Designing a minibinder against a DUF6291 domain-containing protein

An exposed strand offers backbone hydrogen bonds, while the helices beside it mix oily side chains with lysines and polar amides. That is the surface facing a 65-residue minibinder on this target, a DUF6291 domain-containing protein from Flavobacteriales. All structures and effects on binding described here are computed predictions, with no laboratory measurement behind them.

Target sequence: MAEKIAFVLYKIWLKPVQELSVSDAGKLFKAVLQFANNEEPEIEEPFEALYLSITEQIVFEWSKYNPKTGKYHWNYKGGISAENHIIRNSTEIKIWRSKVFTRDKFTCQHCCNIGGELNAHHVKTFAEFPDLRFEVSNGLTLCKECHITEHKRIRNEE

Starting binder: QSRFERQVDAFLEIFVSLLSDDDDRLIVELDEDGTIVLRNSNLRAVVDEDGNPTATSSSARRRRQ

Folding the sequences together gives this model.
Amino acid sequence: MAEKIAFVLYKIWLKPVQELSVSDAGKLFKAVLQFANNEEPEIEEPFEALYLSITEQIVFEWSKYNPKTGKYHWNYKGGISAENHIIRNSTEIKIWRSKVFTRDKFTCQHCCNIGGELNAHHVKTFAEFPDLRFEVSNGLTLCKECHITEHKRIRNEE
Amino acid sequence: QSRFERQVDAFLEIFVSLLSDDDDRLIVELDEDGTIVLRNSNLRAVVDEDGNPTATSSSARRRRQ
Repeated sequence: MAEKIAFVLYKIWLKPVQELSVSDAGKLFKAVLQFANNEEPEIEEPFEALYLSITEQIVFEWSKYNPKTGKYHWNYKGGISAENHIIRNSTEIKIWRSKVFTRDKFTCQHCCNIGGELNAHHVKTFAEFPDLRFEVSNGLTLCKECHITEHKRIRNEE
Repeated sequence: QSRFERQVDAFLEIFVSLLSDDDDRLIVELDEDGTIVLRNSNLRAVVDEDGNPTATSSSARRRRQ
């Protein structure tokens, strides 16, 4: 993927970070850095919602990496409202998406292109297989074009 | 105050000082030697692996030093 690790912290996270104790804010930043460095951080409840919001945005922006320019999409505003990224129960599908992209090294599994507008595709459909919705083994990273093609293929076969 | 707490305090101080009403993002880069670079359009700060600021200057892209 990228040879140099980089990500963006947004101003909208400043207030939630300041509401944490110094200890919890430190653990949060350590966890974010470990995540970015492909390590497995220990996540604790006081900062869990904020960690998930931050890392989801990081993964989203990494999935928009443009290999033609060799740069991350720093100017892309995939906004997260401050109110929404603290809500704990909205994060399970986002964690799944992050794990699928990380496993696949941000590489489309059909065309092998790195980055672009990546999607985490449910191999067994979300609607028909609720027990597999959050299984990483049921996820597949696809670029925008391959994702569109795969959905057309599935629709034509149904 | 422990080394960890000093690192967090320094990071938060840089985070607050680098984010203005006109800039809504802080770019974080992890260099190969363990150094963390924090920058936005106006400022650049370098934090070593112990969390101590080692250099602070105007934005690296602006080269105003």

In the starting model, the binder's first strand pairs with the target strand from I5 to L9, and its first helix lies against target L9, L14, G26 and F29. Each round makes replacements in the running best, initially this binder, and they carry forward only if the variant ranks higher.

1. I27->L and E29->A alter the binder's first strand, where I27 grazes target F7, V8 and W74, and E29 forms a salt bridge with target K4. The variant ranks lower and cannot be placed confidently on the target. Losing the charge pair may contribute, but the two replacements are not separated.

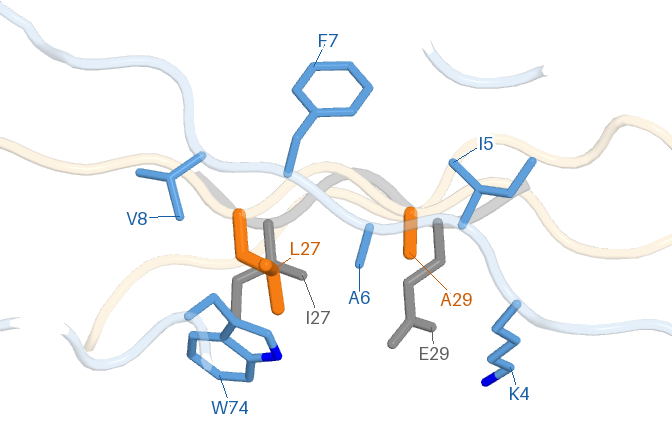
E29->A and I27->L beside target K4 to V8 and W74, with old side chains gray, new ones orange and target residues blue. These views use one predicted model apiece and draw its polar contacts as dashes; the text follows the consensus of the predictions, so the two can differ.

2. R25->P replaces a strand residue that rests against target V8 and Y10. This is predicted to diminish binding, and no reliable pose emerges. Proline lacks arginine's reach and restricts the backbone, so it probably harms both packing and strand shape.

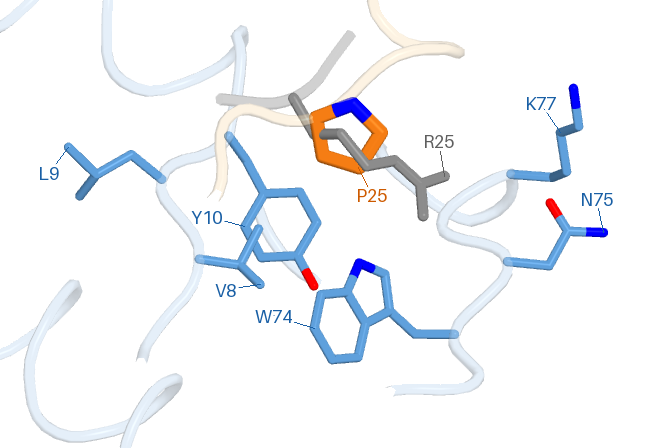
R25->P near target V8, L9, Y10 and W74.

3. F15->Q changes a helix residue lying against target L9, Y10 and L14, while D31->A removes a salt bridge to target K4. The pair ranks lower, with its placement uncertain. Either the loss of an aromatic ring from an oily patch or the missing charge could be responsible.

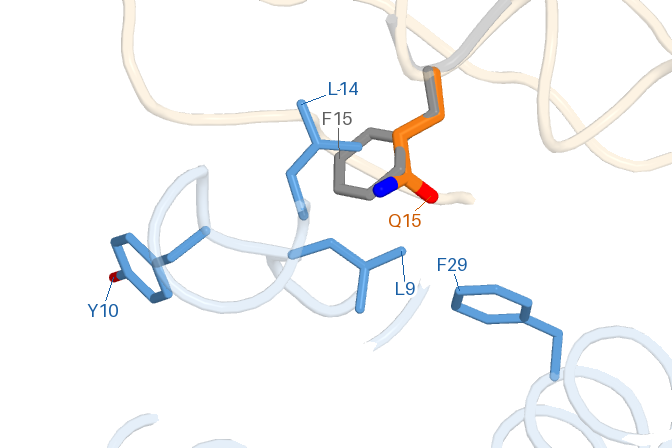
F15->Q among target L9, Y10, L14 and F29.

4. V16->E puts an acid on the binder's helix where valine touches target L14. The design ranks higher and becomes the running best. E16 keeps the L14 contact and also reaches target Q18, suggesting that a longer side chain with a polar tip suits this border between oily and polar surface.

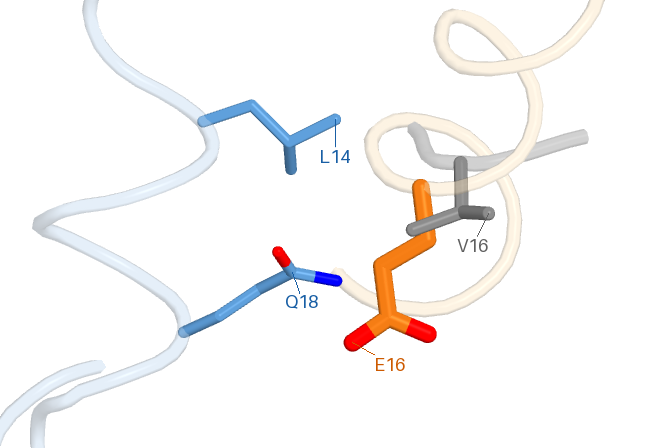
V16->E beside target L14 and Q18.

5. D24->S alters a loop residue whose backbone hydrogen-bonds to that of target K11, and E29->Q neutralizes a residue that now only brushes target K4, I5 and A6. Together they are predicted to diminish binding greatly. The model finds no dependable pose, perhaps because the loop changes shape or attraction to the target's lysines weakens.

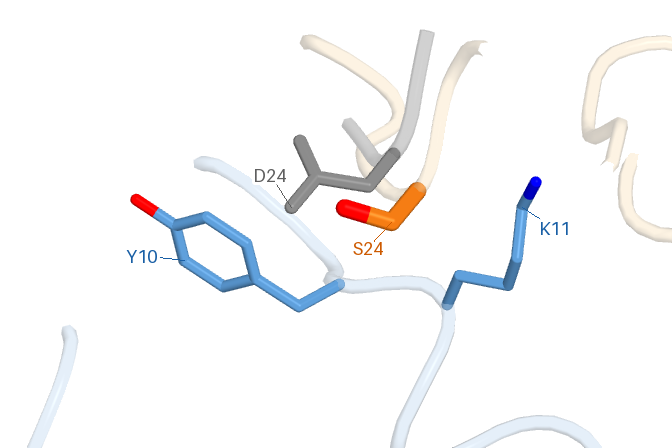
D24->S near target Y10 and K11, with the variant overlaid on the earlier design's pose.

6. I36->L reshapes a residue in the binder's second strand that lightly touches target L33. It ranks lower. Leucine makes similarly faint contact, but the backbone of binder L18 loses its hydrogen bond to target K11, which hints at an indirect shift in the binder's own packing.

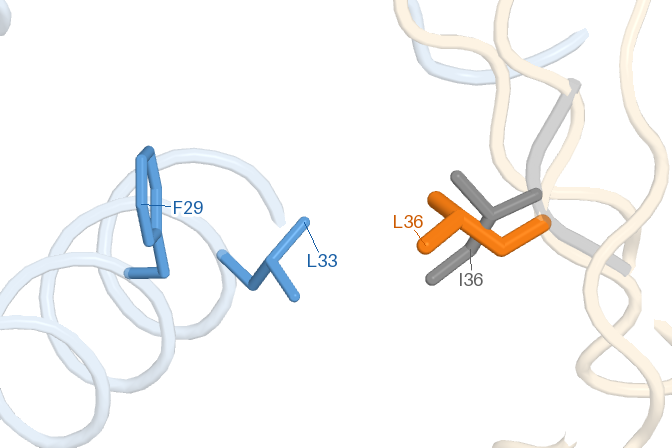
I36->L near target F29 and L33.

7. D24->Y and I27->F add aromatic rings where the binder's loop bonds to the backbone of target K11 and its strand skims target F7 and V8. The result ranks far lower and has no trustworthy placement. This second setback involving D24 suggests that aspartate supports the loop, although neither test changes it alone.

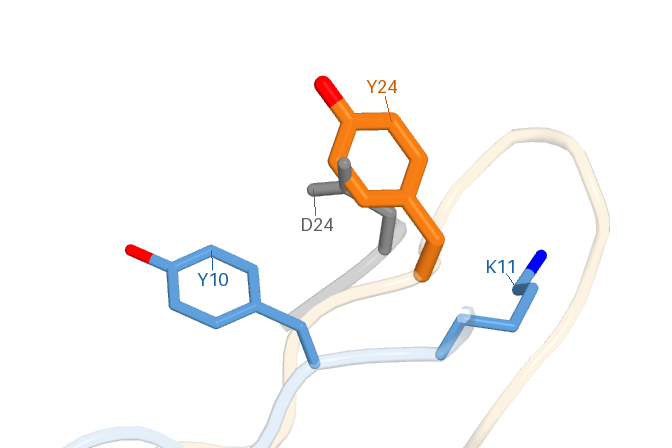
D24->Y beside target Y10 and K11, with the variant superimposed on the earlier design's pose.

8. D24->R and L26->F change residues that make backbone hydrogen bonds with target K11 and L9, respectively. The variant ranks far lower. Both bonds survive, R24 gains a salt bridge to target E83, F26 leans on target L9, and binder L19 meets target K11. These added contacts do not explain the drop.

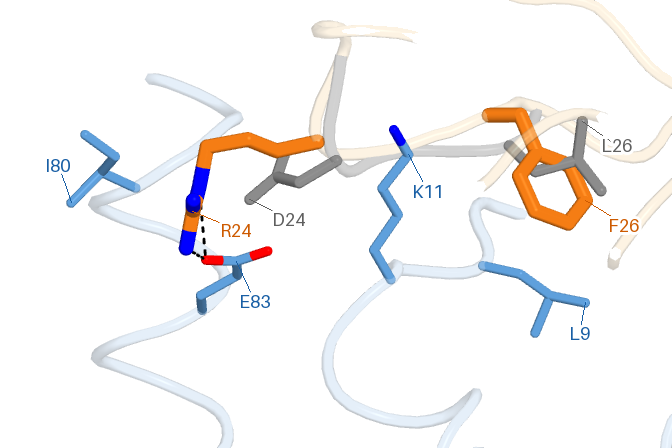
D24->R and L26->F with target L9, K11, I80 and E83, the old binder overlaid on the new pose.

9. D24->M accompanies L30->V, at positions whose backbones pair with target K11 and I5. The combination is predicted to diminish binding sharply and leaves the pose unresolved. Loss of aspartate is again a plausible cause, though valine's shorter reach could also matter.

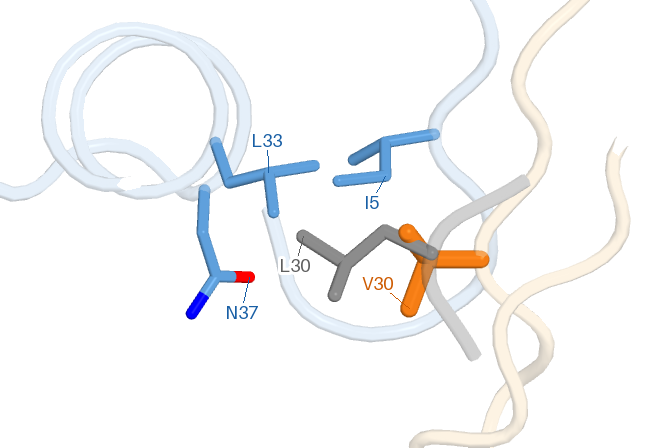
L30->V near target I5, L33 and N37.

10. F15->W enlarges a ring nestled among target L9, Y10, W13, L14 and V17, and L26->E adds charge where the binder's backbone pairs with L9. This design ranks far lower, without a credible bound arrangement. Tryptophan may crowd the patch, or glutamate may sit poorly beside nonpolar surface.

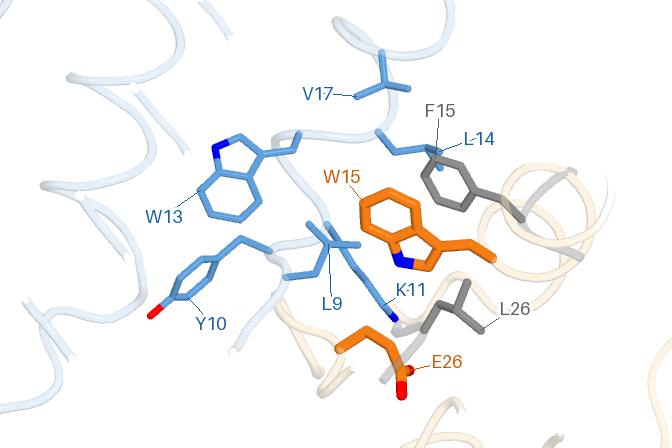
F15->W and L26->E among target L9, Y10, K11, W13, L14 and V17.

11. I27->H and E29->N replace strand residues in light contact with the target, the first with F7 and V8 and the second with K4, I5 and A6. The variant ranks far lower and is not docked with confidence. Asparagine generally favors strands poorly and histidine is more polar than isoleucine, so the pairing strand may be less stable.

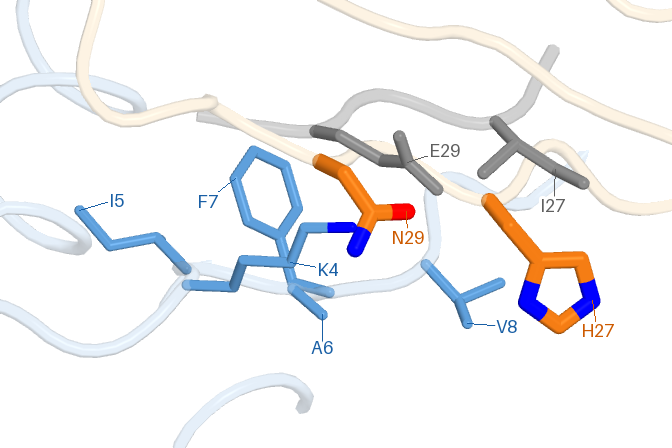
E29->N and I27->H along target K4 to V8.

12. L12->Q makes a helix contact with target A25 polar, while L30->M changes the residue backbone-bonded to target I5. They are predicted to diminish binding substantially, and the complex is uncertain. Weakening the helix's oily face is one possible reason, but methionine's share is unknown.

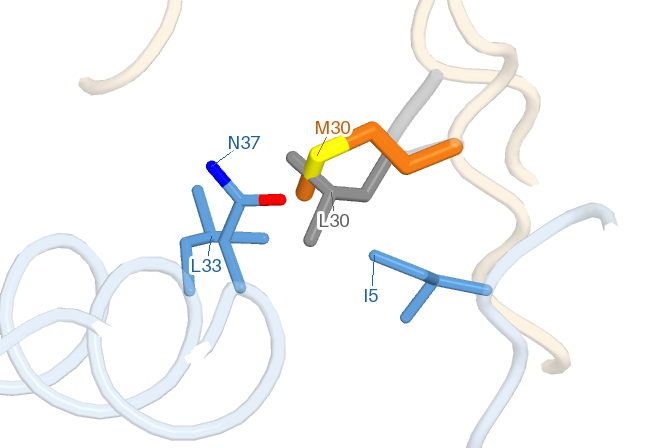
L30->M beside target I5, L33 and N37.

13. D21->N and D31->T remove two acids, the first engaged in a backbone hydrogen bond with target K11 and the second in a salt bridge with target K4. The pair ranks lower. N21 only grazes K11, and T31 has no lasting target contact. Binder V8 gains contact with target V22 and A25, while binder F4 and L12 lose target K30 and A25, respectively. The lost interactions plausibly outweigh the gains.

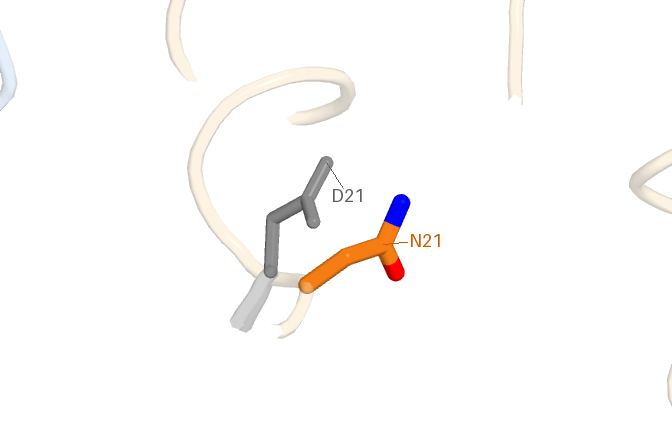
D21->N, with no target residue close enough to be drawn.

14. V8->S changes a binder helix residue facing target G26, and I27->L revisits the light contact with target F7 and V8. The variant ranks higher, so both replacements join E16 in the running best. S8 still meets G26, L27 brushes target A6 to V8, and binder F11 gains target L33. A smaller residue opposite glycine may let the helix settle closer, though neither replacement is isolated.

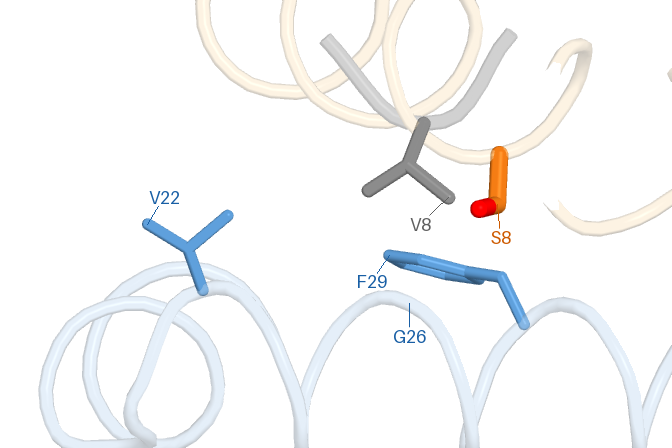
V8->S near target V22, G26 and F29.

15. E13->R reverses the charge of a binder helix residue with no persistent target contact. It is predicted to diminish binding. R13 makes no steady contact either; binder E16 gains packing and a hydrogen bond with target Q18, while binder F11 and L30 both lose target L33. The effect appears indirect, possibly through the seating of the helix.

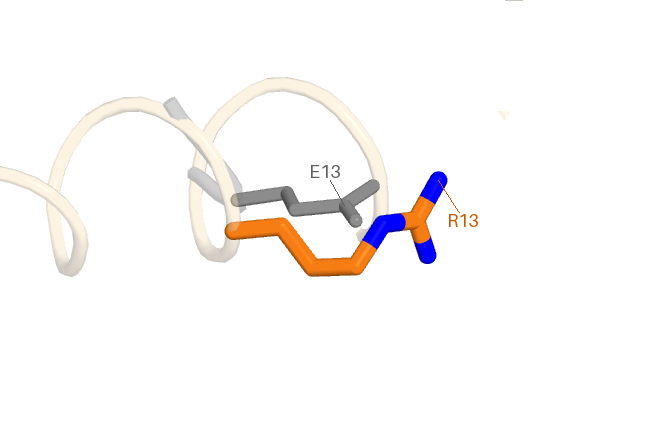
E13->R, with no target residue near enough to appear.

16. F15->L shrinks the side chain surrounded by target L9, Y10, W13, L14, V17 and F29, and R25->W replaces one lying across target V8 and Y10. The design ranks far lower. L15 merely skims L9 and F29, W25 keeps only Y10, and binder E29 loses its packing against target K4. An underfilled hydrophobic patch is a likely contributor.

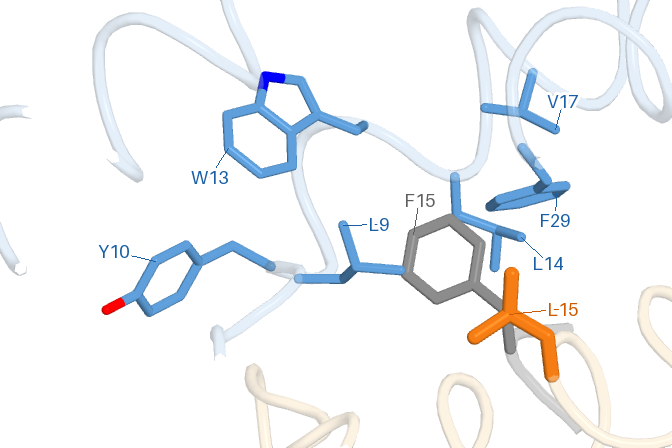
F15->L among target L9, Y10, W13, L14, V17 and F29.

17. L19->M alters a helix contact with target L14, and L27->W enlarges a residue that just reaches target A6 to V8. The pair is predicted to boost binding and is carried forward. M19 spans target L9, Y10, K11 and L14, W27 rests on target V8, and binder S8 gains target K30. Binder F15, L18 and L30 lose their respective contacts with target Y10, K11 and L33, but the broader packing seems to compensate.

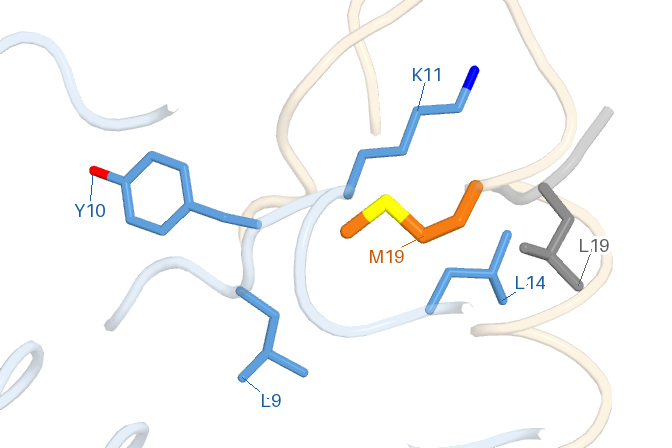
L19->M with target L9, Y10, K11 and L14, the old binder superimposed on the new pose.

18. E13->R, at a position without steady target contact, is combined with L26->F, where the backbone pairs with target L9. The result ranks far lower. R13 stays unengaged, and F26 keeps the backbone bond and presses against L9, but binder F15 and M19 both lose L9. Binder S8 also loses target K30, and binder D24 sits near the like-charged target E83. The new ring may displace more useful packing, although E13->R was already unfavorable alone.

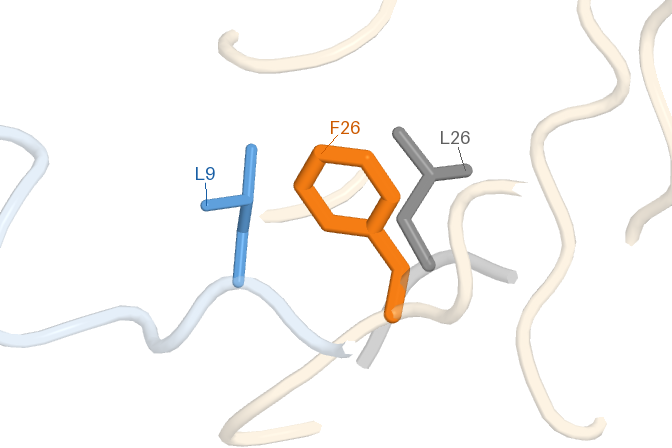
L26->F beside target L9.

19. W27->L removes the ring that covers target V8. The variant ranks lower, leaving the running best unchanged. L27 makes only glancing contact with target A6 to V8. This single replacement shows that tryptophan contributes to the predicted binding, probably by reaching across the paired strands.

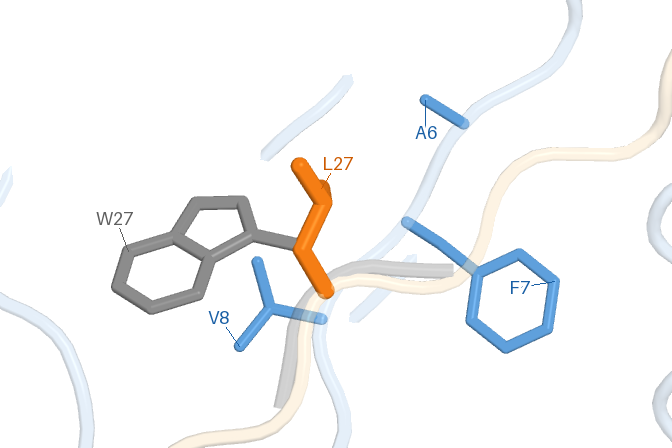
W27->L beside target A6, F7 and V8.

The best design overall comes from round 17 and ranks far higher than the start, with a confidently predicted interface. Its net replacements are V8->S, V16->E, L19->M and I27->W.

Final binder: QSRFERQSDAFLEIFESLMSDDDDRLWVELDEDGTIVLRNSNLRAVVDEDGNPTATSSSARRRRQ

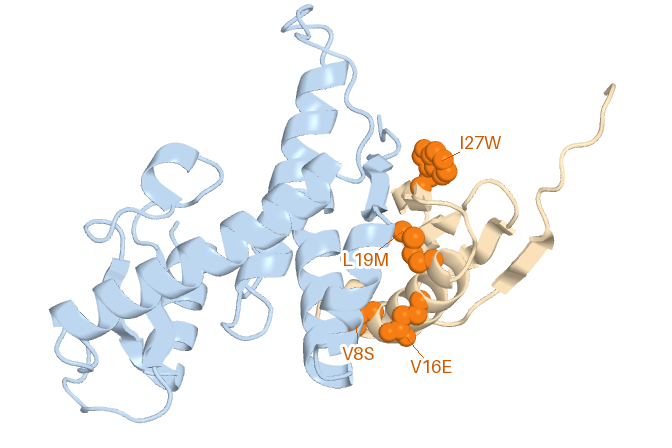
The final complex, with the target pale blue, the binder pale orange and side chains that differ from the start as orange spheres.

The predictions favor a binder that extends the target's sheet, with the backbones of binder D24, L26, V28 and L30 bonded to target K11, L9, F7 and I5. Along this stretch they prefer tryptophan to leucine at 27, over target V8, and retain R25 against target V8 and Y10. Acids at 29 and 31 suit the neighborhood of target K4, as do the loop aspartates 21 and 24 near target K11, although that evidence comes from paired replacements.

On the binder's helix, the favored design sets F11, L12, F15 and M19 against the oily surface around target L9, L14 and F29, with a small residue at 8 opposite target G26 and glutamate at 16 on the rim. The predictions argue against proline at 25, arginine at 13 and leucine at 36. Less directly, they discourage replacing D24, F15 or L30, making position 12 polar, or putting phenylalanine or glutamate at 26.